Nanobody mutations against a DinB-like domain-containing protein

The target is a DinB-like domain-containing protein from Flavobacteriales.

Target sequence: MKYLLTLFLFMSTLFISAQDTVVQTSVNGLLSHNLNQISSLANAFTEEQYDWRPAEGVRSVGEVILHTAAANYFLVSKLGFPIPADVDMAGMEKIKGKQQILEALNKSFAYAIEKIGETKSDDFSKEIDLGFNKLTTVATMMVVLEHTGEHKGQLIAYARANGIKPSWSN

Starting nanobody, numbered sequentially along the chain: QVQLQESGGGLVQPGGSLRLSCAASGSFSSNSSVGWYRQVPGKERELVATITDNGVTSFADSARGRFTISRGNAKNTVYLQMNNLKPEDTAVYYCWSLRIFDSPEATWGQGTQVTVSS

Computed backbone of the complex, before any changes:
């Protein structure tokens, strides 16, 4: 009796905790997938190709990657998590060098994944004003995913334009 | 697109305080990152503090605990309260705004000089 009740309470707690975090873990799983694919594309471009752009006035390869990184910090800050002290938002898209850009990308995703995991389910219905729309906290988390997917698609197109086949594509 | 103008700089003794103001020509957007950078001659600009429209603040390590950042009620003003100023805080202070989803280019004010010297 005592051990069955203790086991039941333990199992009930685990079930509730798993349900409370399923959105966060699902978003983070897909964010990790997007990072893997964006990183694969980012590594496939040469140092010189990082400055390639499809047209004047359009972001280059490097600028798209850095914009994605900067947007992660901004969106996560709207969730209530400060931008790290060593992140220069104003200078983000002006970072040069393939290795420096890859470091910025990885740091940004690592921070976003961490802070999405720290977002409480009790806060999901709270409204956040993103300027272009007013969304719930949970929808704002989904905008991080959507936005990284948007720029992954942009980088796929840039890769194809430069004769680079994405590693997962046939 | 807003224009930014800083004020409140000047000469102050070590340990003193200054309050910088940034006035925008219109309201800051909710999708804007807004704050303060500073530049010592011959060095790159560096972050001092940022604030979002929902009140989330960020600070450089050199500013943490000594500086505070706030927004004015009318959504067109940002303040930097600088306390316990040190000679290494001597710089030109720039108000800054970026509409992250609208433009790759930040908007900068013209700067206000802060000098901490005896």
């Amino acid at each position: 009796m005592k051990y069955l009740l203790t086991l039941f309470l333990f199992m009930s707690t685990l079930f509730i905790s798993a349900q409370d975090t399923v959105v966060q873990t699902s978003v983070n799983g897909l964010l990790s997938h997007n990072l893997n694919q964006i990183s694969s594309l980012a590594n496939a471009f040469t140092e010189e190709q990082y400055d390639w752009r499809p047209a004047e006035g359009v972001r280059s390869v490097g600028e798209v990657i850095l914009h994605t990184a900067a947007a992660n910090y901004f969106l996560v800050s709207k969730l209530g998590f400060p931008i790290p002290a060593d992140v220069d938002m104003a200078g983000m898209e002006k970072i040069k060098g393939k290795q420096q850009i890859l470091e910025a990308l990885n740091k940004s995703f690592a921070y976003a994944i961490e802070k999405i995991g720290e977002t409480k389910s009790d806060d999901f219905s709270k409204e956040i004003d993103l300027g272009f729309n007013k969304l719930t906290t949970v929808a704002t988390m989904m905008v991080v995913l959507e936005h990284t997917g948007e720029h992954k698609g942009q980088l796929i197109a840039y890769a194809r334009a430069n004769g680079i086949k994405p590693s997962w594509s046939n | 697109q807003v224009q930014l103008q800083e004020s409140g700089g000047g000469l102050v003794q070590p340990g003193g305080s200054l309050r910088l103001s940034c006035a925008a020509s219109g309201s800051f957007s909710s999708n804007s990152s807004v704050g303060w950078y500073r530049q010592v001659p011959g060095k790159e600009r560096e972050l001092v503090a940022t604030i979002t429209d929902n009140g989330v603040t960020s600070f450089a390590d050199s500013a943490r605990g000594r500086f505070t950042i706030s927004r004015g009620n009318a959504k067109n003003t940002v303040y930097l309260q600088m306390n316990n100023l040190k000679p290494e805080d001597t710089a030109v202070y720039y108000c800054w705004s970026l509409r992250i989803f609208d433009s790759p280019e930040a908007t900068w004010g013209q700067g206000t000089q802060v000098t901490v010297s005896s």

All structures and binding effects described here are computed predictions, and none has been measured.

Step 1 makes E105->D in the binder's CDR3, and predicted binding is improved. Both glutamate and aspartate form a salt bridge with target K94, so the charge pair survives on a side chain one carbon shorter. Nearby, binder P104 comes to rest against target E93, while binder N54 loses its hydrogen bond to the backbone of target K78. The shorter acid may hold the lysine with less flexibility to give up. This design becomes the reference, the best so far, on which the next mutation is built and judged.

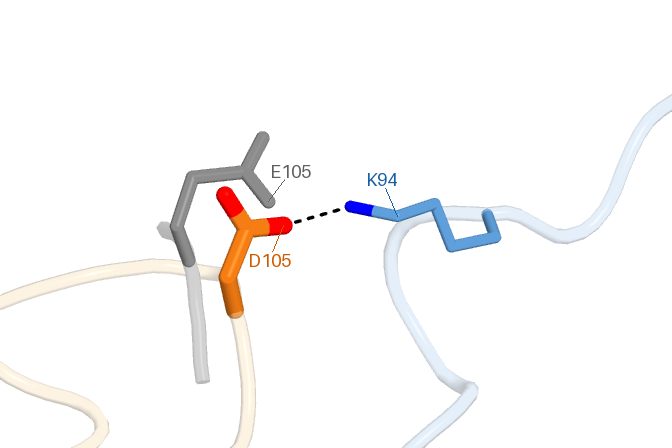
Binder E105->D beside target K94, with the old side chain in gray, the new one in orange and the target in blue. Dashes in these pictures mark polar contacts in a single prediction; the text goes by what most predictions agree on, which may be fewer bonds.

Step 2, S32->G in CDR1, brings a large predicted loss. The serine only grazes target F74, and with glycine the complex cannot be modelled with confidence, so there are no new contacts to compare. Glycine allows much more backbone freedom and may unsettle the loop. S32 stays.

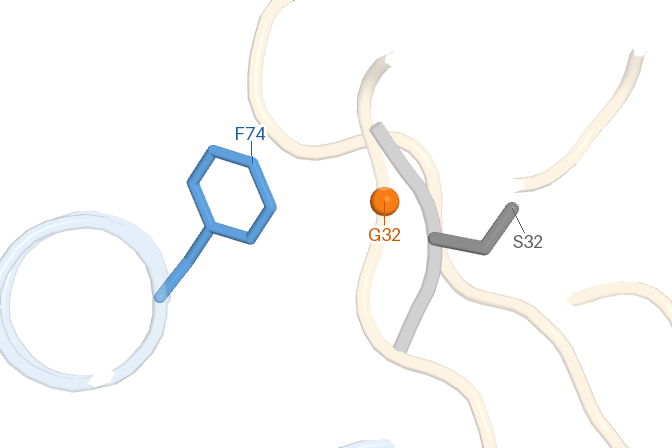
Binder S32->G with target F74.

Step 3 tries T57->Y in CDR2, and the modelled interaction gets stronger. Neither residue does more than brush target P82, so direct contact does not explain the gain. Elsewhere, binder N31 and I100 pick up packing against target F74 and H67, respectively, and binder N54 hydrogen-bonds to the backbone of target S77. Binder Y37 loses a hydrogen bond to the backbone of target A90, and binder L47 leaves target A85. The ring may act indirectly, by adjusting how the binder sits. Y57 joins the reference.

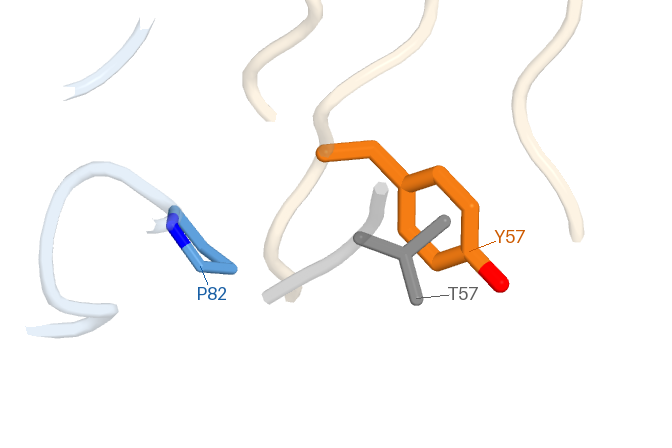
Binder T57->Y with target P82.

In step 4, N31->I in CDR1 gives a much poorer predicted binder. The asparagine lies against target F74, whereas isoleucine makes only glancing contact with target F74, L130, G131 and F132. Binder S30 trades its hydrogen bond to target D129 for one to the backbone of target G131, and the bond from binder N54 to target S77 disappears. Despite the hydrophobic neighbours, a side chain branched near the backbone seems to fit badly here. N31 is retained.

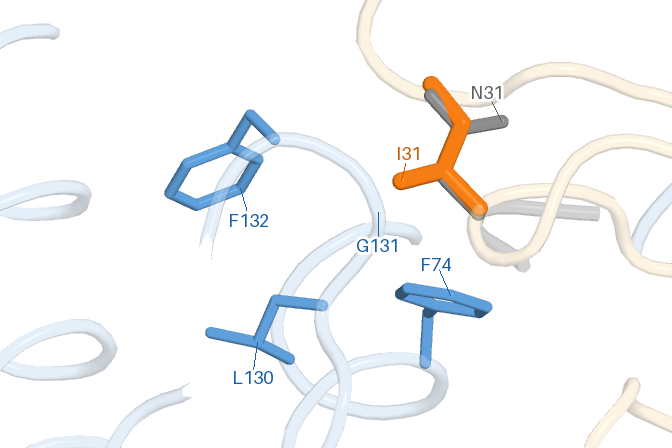
Binder N31->I with target F74, L130, G131 and F132.

Step 5 makes Y57->L in CDR2, and predicted binding is weaker. Leucine, like tyrosine, hardly reaches target P82. Binder N54 switches its hydrogen bond from the backbone of target S77 to that of K78, binder S30 gains one to the backbone of target G131, and binder L98 comes off target M89. The cause is unclear, but hydrophobic character alone does not appear to replace the tyrosine, which remains.

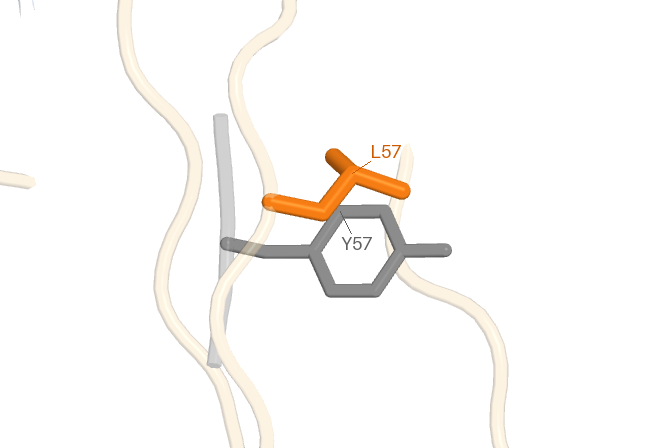
Close-up of binder Y57->L.

Step 6, S33->V in CDR1, produces a large predicted gain. The small, polar serine skims target F74, I83 and M89, while valine packs against all three. These side chains, from helical and loop parts of the target, form a hydrophobic patch, and valine's two methyl groups probably fill space that serine leaves open. No other contact changes, which supports a local explanation. The reference now carries V33, Y57 and D105.

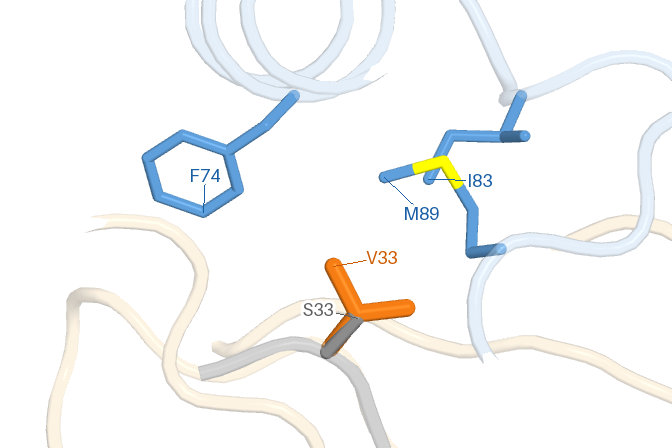
Binder S33->V with target F74, I83 and M89.

With D53->S in CDR2 at step 7, predicted binding is essentially unchanged. The salt bridge to target K78 becomes a hydrogen bond, and binder N54 adds packing against the same lysine. Together these neutral contacts may make up for the charge pair. The reference keeps D53.

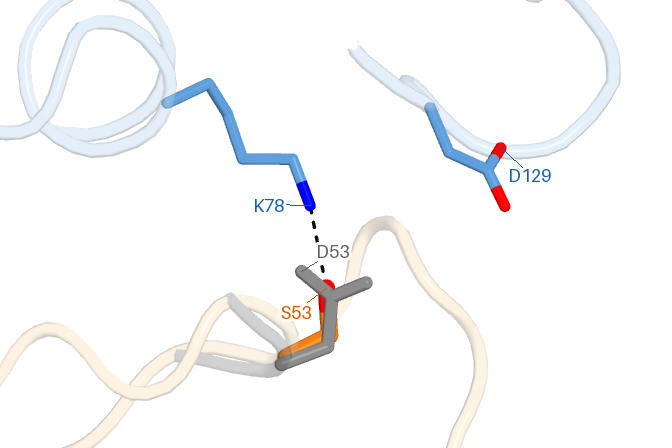
Binder D53->S with target K78 and D129.

Step 8 restores the starting residue in CDR2 with Y57->T, and predicted binding is reduced. Contact with target P82 is marginal either way. Binder S30 loses its hydrogen bond to target D129 and binder V33 its packing against target M89, while binder N54 gains contact with target K78. The result agrees with step 3 and suggests that tyrosine's indirect benefit persists with V33 present. Y57 is kept.

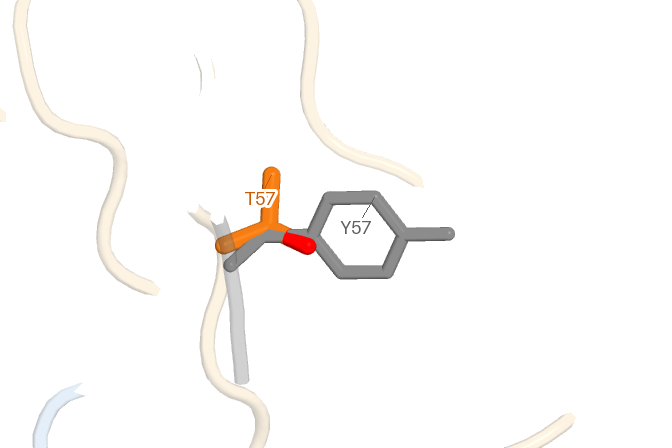
Close-up of binder Y57->T.

Step 9 introduces V56->M in CDR2 and leaves the modelled interaction about as strong as before. Both side chains rest on G80 and P82 in a target loop, and binder S58 gains a contact with target A85. This surface seems to accept either hydrophobic residue without rewarding extra length. V56 stays.

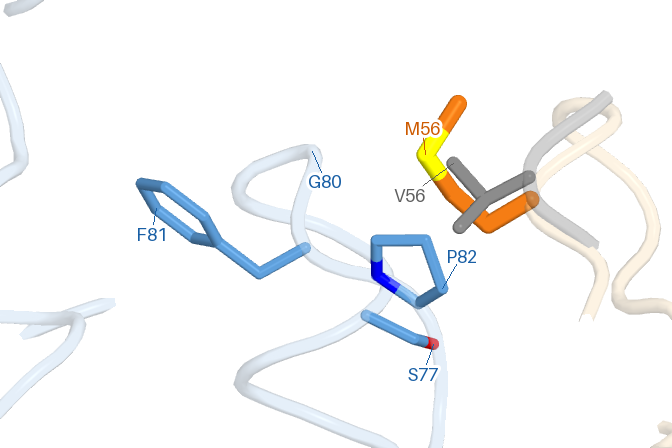
Binder V56->M with target S77, G80, F81 and P82.

At step 10, D105->V in CDR3 results in a predicted loss. The salt bridge to target K94 is gone, and valine finds no lasting partner on the target. Since both acids tried here pair with that lysine and no other contact changes, the missing charge is the likely cause. D105 is retained.

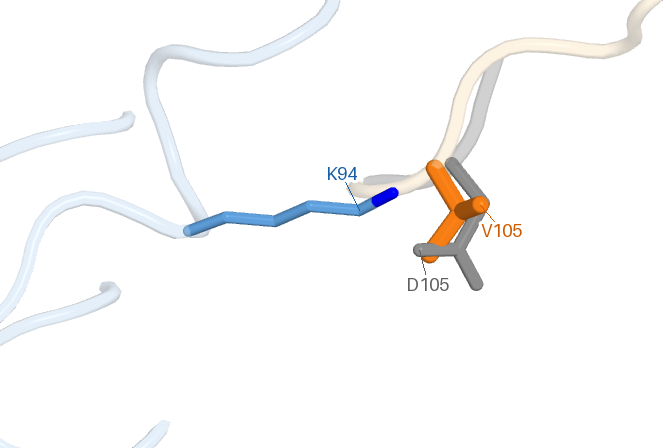
Binder D105->V with target K94.

Step 11 makes W96->L in CDR3, and the modelled interaction gets much weaker. The tryptophan covers target M89 and A90, but leucine scarcely reaches A90. Other packing goes too: binder V33 against target M89, binder I100 against target A70, and binder A106 against target A90. The broad indole ring probably both buries target surface and supports the surrounding contacts. The reference keeps W96.

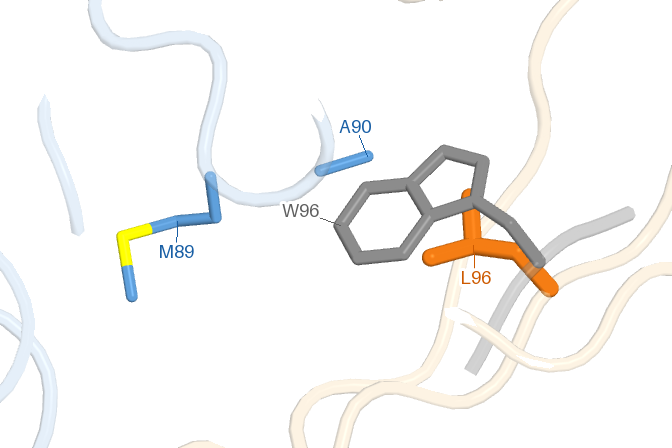
Binder W96->L with target M89 and A90.

In step 12, F101->I in CDR3 makes a far poorer predicted binder. The phenylalanine nestles among target A71, F74, L75, F132 and H147, a largely hydrophobic site rich in rings. Isoleucine holds on to F132 alone, and a new contact between binder P104 and target E93 does not compensate. The site appears to need the reach and flat shape of an aromatic ring. F101 stays.

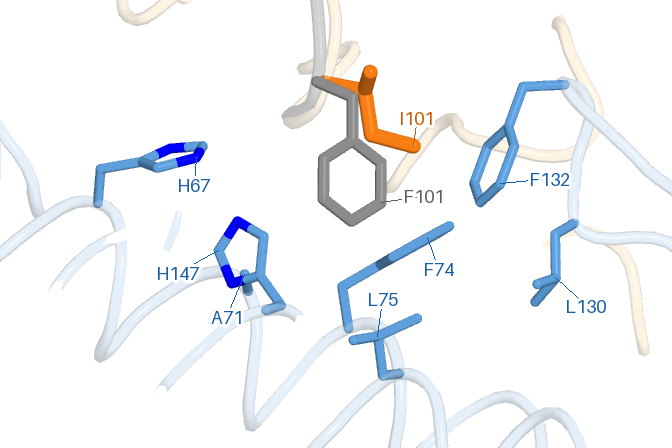
Binder F101->I with target H67, A71, F74, L75, L130, F132 and H147.

Step 13 tries I100->K in CDR3, and predicted binding is sharply reduced. Isoleucine sits against target A70, A71 and F74 on a helix, while lysine makes no stable contact. Binder V33 and L98 both leave target M89, and the salt bridge from binder D105 to target K94 breaks. Binder N31 gains packing against target L130 and G131, and binder Y37 a hydrogen bond to the backbone of target A90. Burying a charge on a nonpolar surface is costly, which may be why the interface rearranges. I100 is retained.

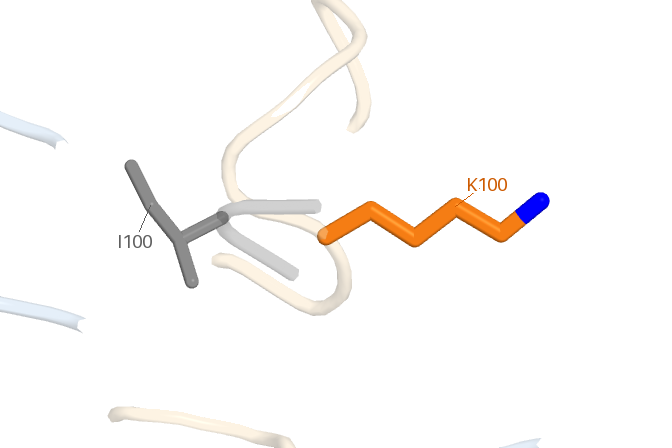
Binder I100->K, with the old binder laid onto the new pose.

Step 14, I100->V at the same position, has little effect on predicted binding. Valine keeps target A71 and F74 but gives up A70, and binder P104 gains contact with target E93. Taken with the lysine result, this suggests that nonpolar character matters more here than the extra carbon. The reference is unchanged.

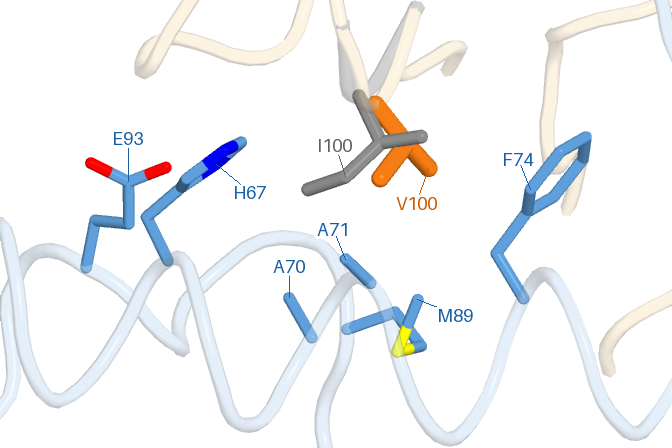
Binder I100->V with target H67, A70, A71, F74, M89 and E93.

Step 15 makes S32->A in CDR1, and predicted binding stays about level. Alanine, like serine, only grazes target F74, and binder V33 loses its packing against target M89 at no evident cost. The hydroxyl thus seems dispensable, so the glycine result more likely reflects added flexibility or the missing beta carbon. S32 remains.

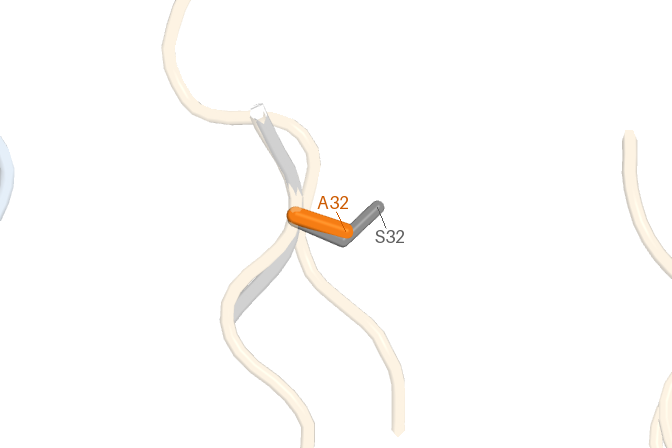
Close-up of binder S32->A.

In step 16, S58->Y in CDR2 causes a large predicted loss. Serine hydrogen-bonds to the backbone of target I83, whereas tyrosine lies against target A85 instead. Binder V33, V56 and I100 lose their packing against target I83, G80 and A71, respectively. The bulky ring probably cannot put its hydroxyl where serine does, and may wedge the surfaces apart. The mutation is dropped.

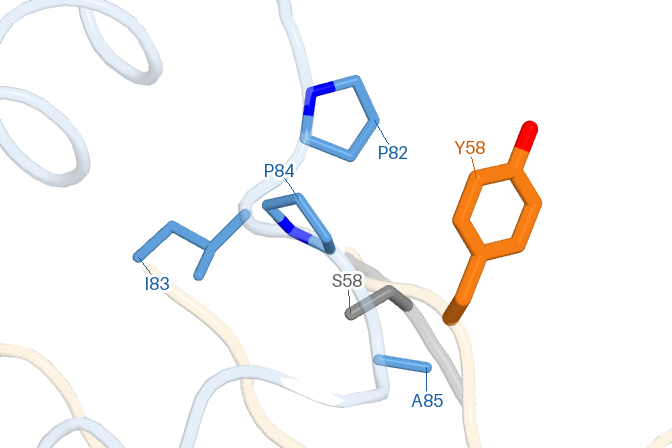
Binder S58->Y with target P82, I83, P84 and A85.

The best design overall is the reference from step 6. It carries S33->V, T57->Y and E105->D and is a much better predicted binder than the start, with a confidently modelled interface.

Final sequence: QVQLQESGGGLVQPGGSLRLSCAASGSFSSNSVVGWYRQVPGKERELVATITDNGVYSFADSARGRFTISRGNAKNTVYLQMNNLKPEDTAVYYCWSLRIFDSPDATWGQGTQVTVSS

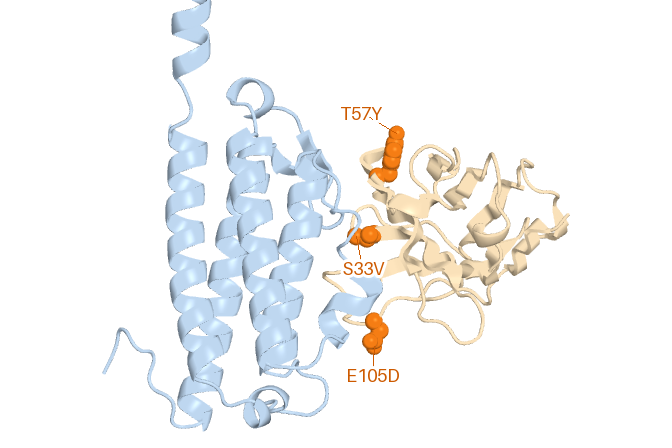
The whole final complex, with the target in pale blue, the binder in pale orange and the side chains that differ from the start as orange spheres.

For this target, the predictions favor close hydrophobic packing around target F74 and M89. On the binder, that means valine at 33, isoleucine or valine at 100, and the aromatic rings of W96 and F101. Among polar contacts, they favor an acid at binder 105 facing target K94, preferably aspartate, and a small hydrogen-bonding residue at binder 58 beside the backbone of target I83. Asparagine is preferred at binder 31, and tyrosine at 57 despite its minimal contact. Alanine at 32, serine at 53 and methionine at 56 are each tolerated without predicted gain. The changes to avoid in the binder are glycine at 32, isoleucine at 31, a bulky ring at 58, lysine at 100, smaller aliphatic residues at 96 or 101, and loss of the acid at 105.